# Fitting a nanobody to a ryegrass SUMO

An arginine projects from a β-strand of the target, the small ubiquitin-related modifier (SUMO) of Lolium, into the middle of the site our nanobody covers. Every structure and verdict on binding here comes from prediction, and none has been measured.

Target sequence: MSGVTSGGGGGDGRMNVKVKGQDGEEVFFRVKGSTRLKKLMNAYCDHKSMRANSFVFLFDGHRINGEQTPGELEMEEGDTIAAMLPQTGG

Starting nanobody: QVQLVQSGGGLVQAGGSLRLSCAASVRLSDNVWMGWYRQAPGKQRELVADITREGNPNYADSGKGRFTISRDNAKNTVYLQMNRLKPEDTAVYYCHAFDDGSGPIIAWGQGTQVTVSS

Folding the sequences together gives this model.
Amino acid sequence: MSGVTSGGGGGDGRMNVKVKGQDGEEVFFRVKGSTRLKKLMNAYCDHKSMRANSFVFLFDGHRINGEQTPGELEMEEGDTIAAMLPQTGG
Amino acid sequence: QVQLVQSGGGLVQAGGSLRLSCAASVRLSDNVWMGWYRQAPGKQRELVADITREGNPNYADSGKGRFTISRDNAKNTVYLQMNRLKPEDTAVYYCHAFDDGSGPIIAWGQGTQVTVSS
């Protein structure tokens, strides 16, 4: 269990979370521990000019879904979510 | 596409001052904060400061008390006044725009080198 021990994030109760695509690009997000991850997921898709639900997101090796929050996943400052393209299922 | 155009930076002696500027190519929505991260050699990119559209600043500890962020909404421009600079402030400074509504940093500037010599 990792506690939230760093106070150096955005100074407003947010933490920095990175989403790293298969191309190696990292997109930085600042989210609260209570933020539903669907906001991050949708914003990532928009950033990549892709349709919603275009990516599978992994944290700590496990697929995550949009109803989860960083707090529920015990995410820490600077943690990385992997974004991966699924097989074609369009 | 939002583009962030940075200016300022350079080489300065310890104890000196620099002012960084960053202008957005388009007017940003009310939820967008502007500011800077920095990345020193061998370190991760870290927040320095940003500011809401209303002018409410947010400072990381590293520059608190020495750095002042301000914003000119009419020019879509943010300024970072860095005073009493120290060698440990040496880094590439990246302007950013953070969308508080949706959560991402939606744009980065190209970066500007700040080098503080002792």

Residues are numbered sequentially along each chain, not by an antibody scheme. The arginine is target R30, which initially meets binder L47, D50 and F98, while the binder's CDR3 loop runs alongside its strand. Each variant is made from, and compared with, the best design so far, called the reference.

## 1. D100R+G103I

What effect does D100R+G103I have on affinity?

Result: Predicted affinity decreases. In the reference, binder D100 forms a salt bridge with target R14, and binder G103 makes a backbone hydrogen bond with target R30. The variant cannot be placed reliably on the target. Charge repulsion or crowding could be responsible, but the pair does not separate them.

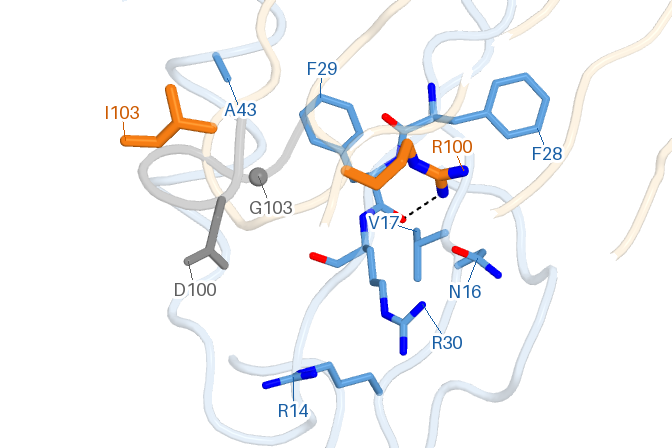
D100R+G103I near target R14, F29, R30 and A43, with old side chains gray, new ones orange and target residues blue. Each close-up shows one of several predicted models, with close polar atoms joined by dashes; the text goes by what most predictions agree on, which may be fewer bonds.

## 2. I105V

Is the I105V variant predicted to be the better binder?

Result: No, it is predicted to be worse. Binder I105 pairs its backbone with target F28 and rests against that residue. With valine, one carbon smaller, no dependable binding arrangement emerges, suggesting that side-chain packing helps hold CDR3 on the strand.

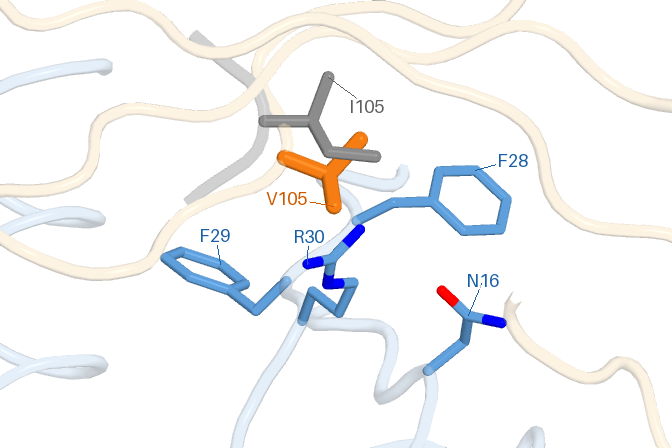
I105V beside target F28, F29 and R30.

## 3. D100Y

Is the D100Y variant predicted to bind more strongly?

Result: No, it is expected to bind more weakly. Tyrosine removes the negative charge that pairs with target R14, and the binder's placement becomes uncertain. Both replacements of D100 are consistent with a useful salt bridge here.

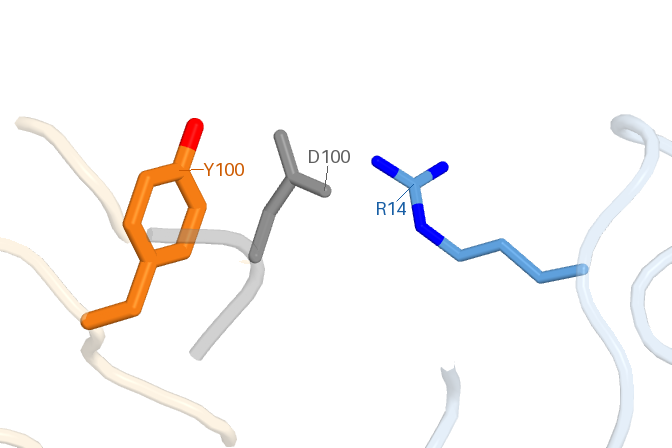
D100Y near target R14, with the variant laid onto the reference pose.

## 4. F98E

Does F98E improve predicted binding?

Result: No, it makes it worse. The ring of binder F98 lies against target R14 and R30. Glutamate might seem a natural partner for two arginines, yet it yields no convincing complex. Arginine also offers a hydrocarbon stem, and nonpolar contact may matter more here than charge.

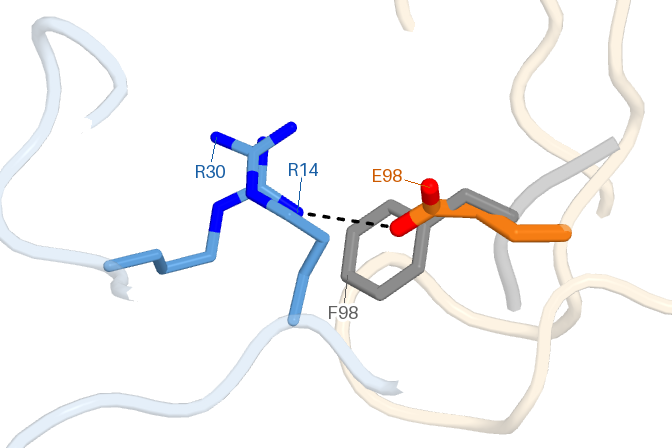
F98E beside target R14 and R30.

## 5. P104I

How does P104I affect affinity?

Result: Predicted affinity increases greatly, and this variant becomes the reference. In CDR3, proline touches target F29 and A43. Isoleucine keeps F29 and reaches V27 and H47 in place of A43. The longer hydrophobic side chain probably fills the groove between the target's strand and helix more fully.

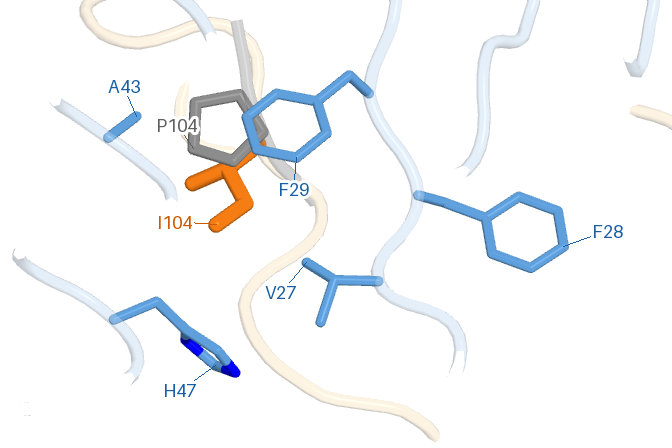
P104I among target V27, F29, A43 and H47.

## 6. F98Y

Is F98Y predicted to make a better binder?

Result: No, a far worse one. In the current reference, binder F98 leans on target R30. Tyrosine keeps that contact and adds hydrogen bonds to target R14 and the R30 backbone, but binder R45 loses its contact with target F28. Accommodating the hydroxyl may shift the interface at a cost the new bonds cannot repay.

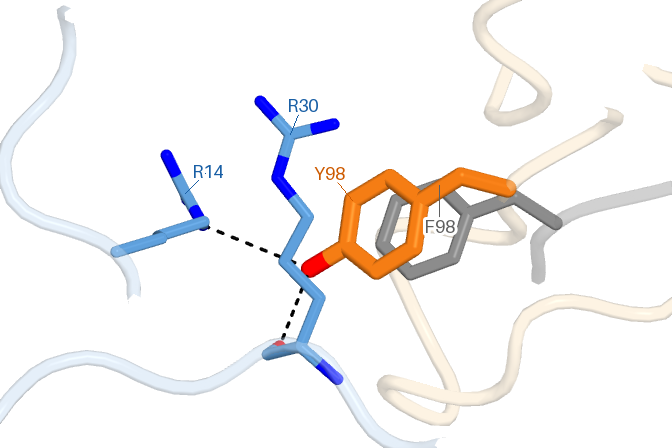
F98Y beside target R14 and R30.

## 7. I105V

With P104I in place, is I105V predicted to strengthen binding?

Result: No, modelled binding is again weaker. This time valine retains both the backbone bond and the packing with target F28. The contacts do not explain the loss, though a smaller side chain may bury less surface.

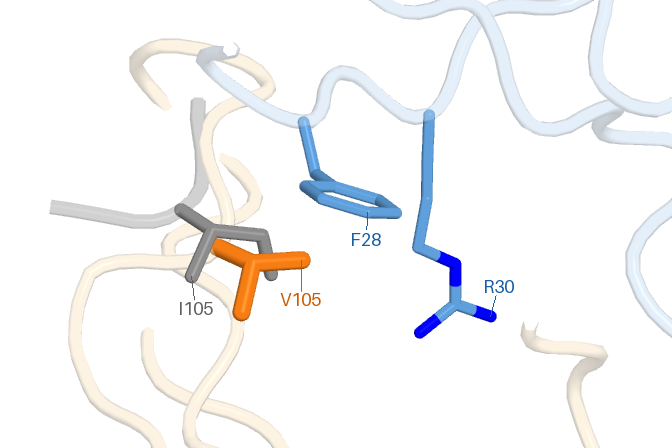
I105V near target F28 and R30.

## 8. I104L

Does I104L improve predicted binding?

Result: No, it is roughly neutral, so I104 stays. Leucine touches the same target residues, V27, F29 and H47. The groove seems to accept either shape at this size.

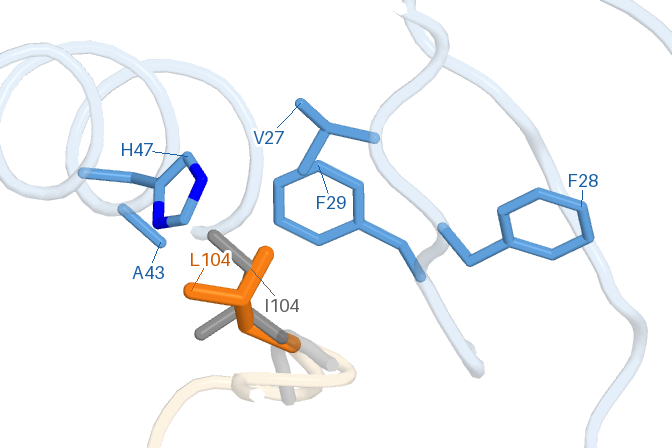
I104L among target V27, F29, A43 and H47.

## 9. H96Y

What does H96Y do to affinity?

Result: Predicted affinity falls sharply. Binder H96, at the base of CDR3, only grazes target R30, whereas tyrosine hydrogen-bonds to it. Binder W33 and I104 gain contacts with target R14 and A43, respectively, but binder G101 loses its backbone bond to target K39. The larger ring may push the loop out of position.

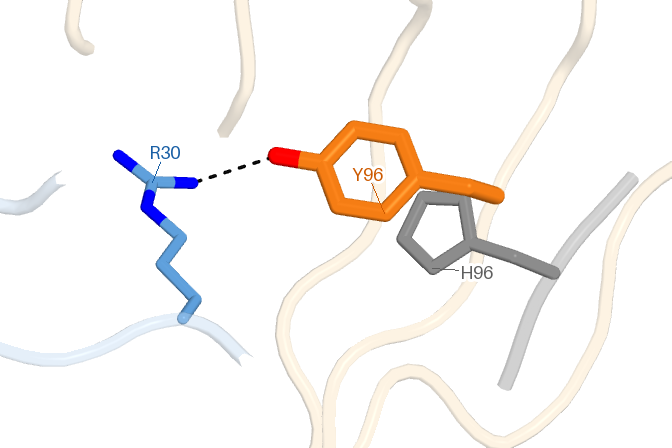
H96Y beside target R30.

## 10. F98W+S102E

Is the F98W+S102E variant predicted to be the better binder?

Result: No, it is predicted to be much worse. In the reference, F98 contacts target R30 and S102 brushes target K39 and A43. The variant has no trustworthy placement. Tryptophan may be too bulky, or glutamate may be repelled by nearby target D46, but neither substitution is tested alone.

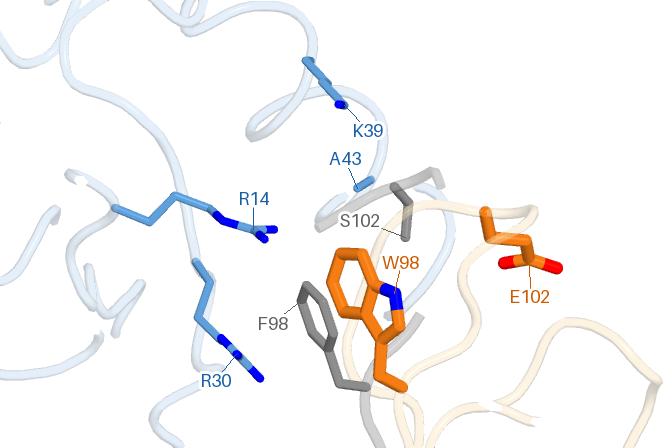
F98W+S102E laid onto the reference pose, near target R14, R30, K39 and A43.

## 11. F98L

Is the F98L variant predicted to bind more strongly?

Result: Yes, it is expected to bind more strongly, and F98L joins P104I in the reference. Leucine rests on target R30 as phenylalanine does, so the contacts alone do not explain the gain. A smaller side chain that remains nonpolar may fit more comfortably.

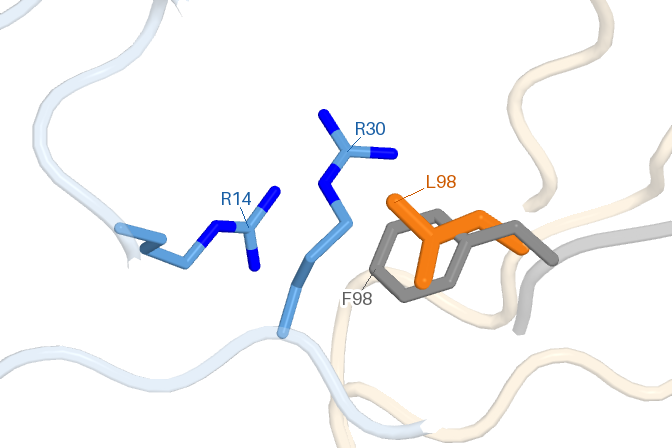
F98L beside target R14 and R30.

## 12. G101D+S102R

Does G101D+S102R improve predicted binding?

Result: Yes, and both substitutions are carried forward. Binder D101 keeps the backbone hydrogen bond that glycine makes to target K39. Where serine only skims target F29, K39 and A43, binder R102 lies against A43 and forms a salt bridge with D46 on the target's helix. That bridge is a plausible contributor, although the gain belongs to the pair.

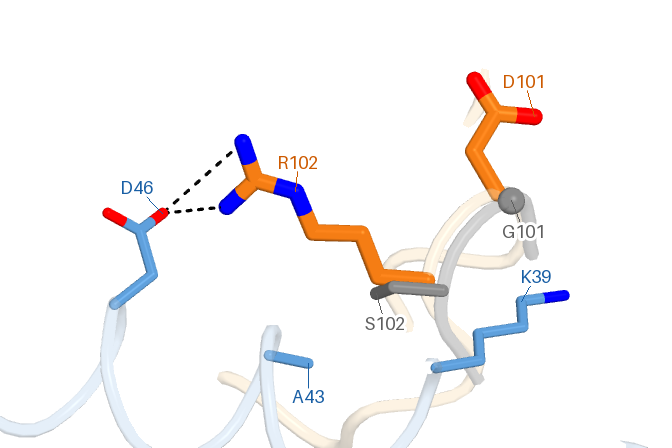
G101D+S102R beside target K39, A43 and D46.

## 13. D50T+I104V

How does D50T+I104V affect affinity?

Result: Predicted affinity decreases. In CDR2, D50 forms a salt bridge with target R30, while threonine makes no lasting contact. Binder I104 now touches target V27, F29, A43 and H47, but valine reaches only F29. Binder L47 also loses target R30, and binder N58 loses its bond to the backbone of target D12. Either the missing charge or the emptier groove could account for the decline.

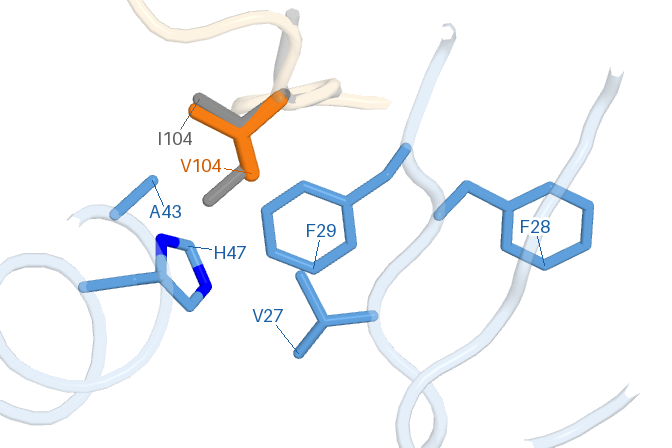
The I104V substitution among target V27, F29, A43 and H47.

## 14. L98I

Is L98I predicted to make a better binder?

Result: No, a far worse one. Both isomers touch target R30, so the contacts offer no explanation. Isoleucine branches closer to the backbone, which may distort this stretch of CDR3. The two are nearly interchangeable at binder position 104, so such tolerance evidently depends on location.

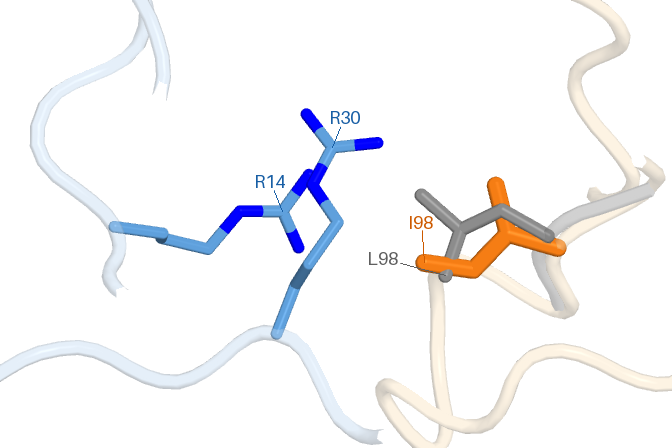
L98I beside target R14 and R30.

## 15. G103E

Is the G103E variant predicted to bind more strongly?

Result: No, modelled binding is much weaker. Binder G103 bonds backbone to backbone with target R30, and with glutamate no reliable complex emerges. As G103I also appears in a poorer variant, this close approach may require glycine's small size or flexibility.

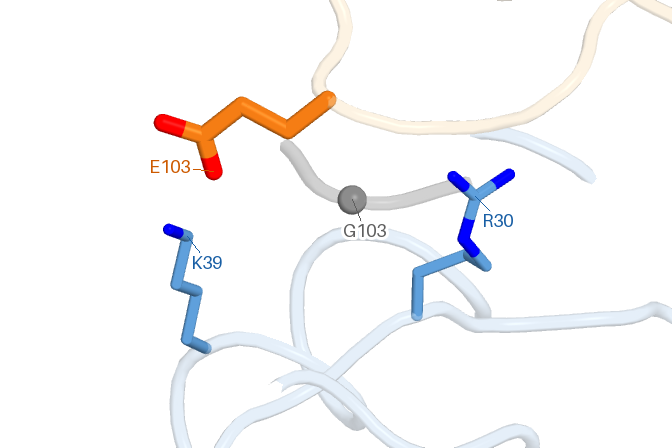
G103E laid onto the reference pose, near target R30 and K39.

## 16. H96S+I105L

Does H96S+I105L improve predicted binding?

Result: No, it is about neutral, and the reference stands. Serine gives up histidine's faint contact with target R30. Leucine preserves the backbone bond and packing with target F28 and adds F29, while binder Q44 gains contact with target G78. Both substitutions may be harmless, or their effects may cancel.

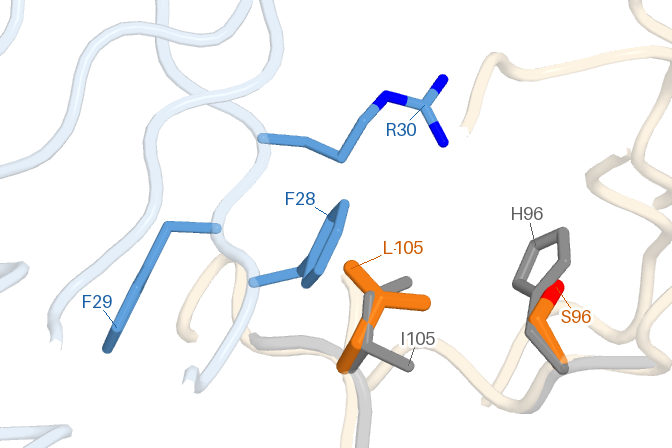
H96S+I105L near target F28, F29 and R30.

## What this target wants

The best design carries F98L+G101D+S102R+P104I. It is predicted to bind far better than the starting nanobody, with a confidently modelled interface.

Final sequence: QVQLVQSGGGLVQAGGSLRLSCAASVRLSDNVWMGWYRQAPGKQRELVADITREGNPNYADSGKGRFTISRDNAKNTVYLQMNRLKPEDTAVYYCHALDDDRGIIIAWGQGTQVTVSS

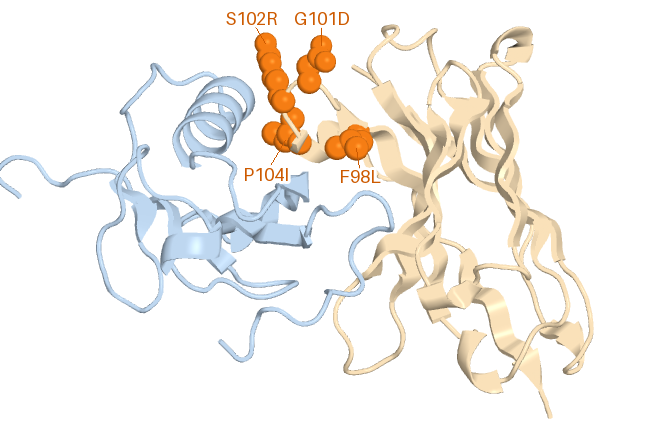
The final complex, with the target pale blue, the binder pale orange and the side chains of F98L+G101D+S102R+P104I as orange spheres.

The predictions favor a CDR3 that pairs with the target's strand, through glycine at binder position 103 and a hydrophobic residue larger than valine at 105. Between them, isoleucine or leucine at 104 fills the groove beside target V27, F29 and H47. Framework residues Y37, R45 and W108 of the binder cover target F28, and leucine is the best residue tried at 98, against target R30.

Around this core, the favored design matches charges: binder D50 with target R30, binder D100 with target R14, and binder R102, introduced together with D101, with target D46.

The predictions argue against giving up those charge pairs, adding a side chain at 103, placing tyrosine at 96, or making 98 polar, bulkier or β-branched. Near target R30, they favor a side chain that fits over one that merely adds hydrogen bonds.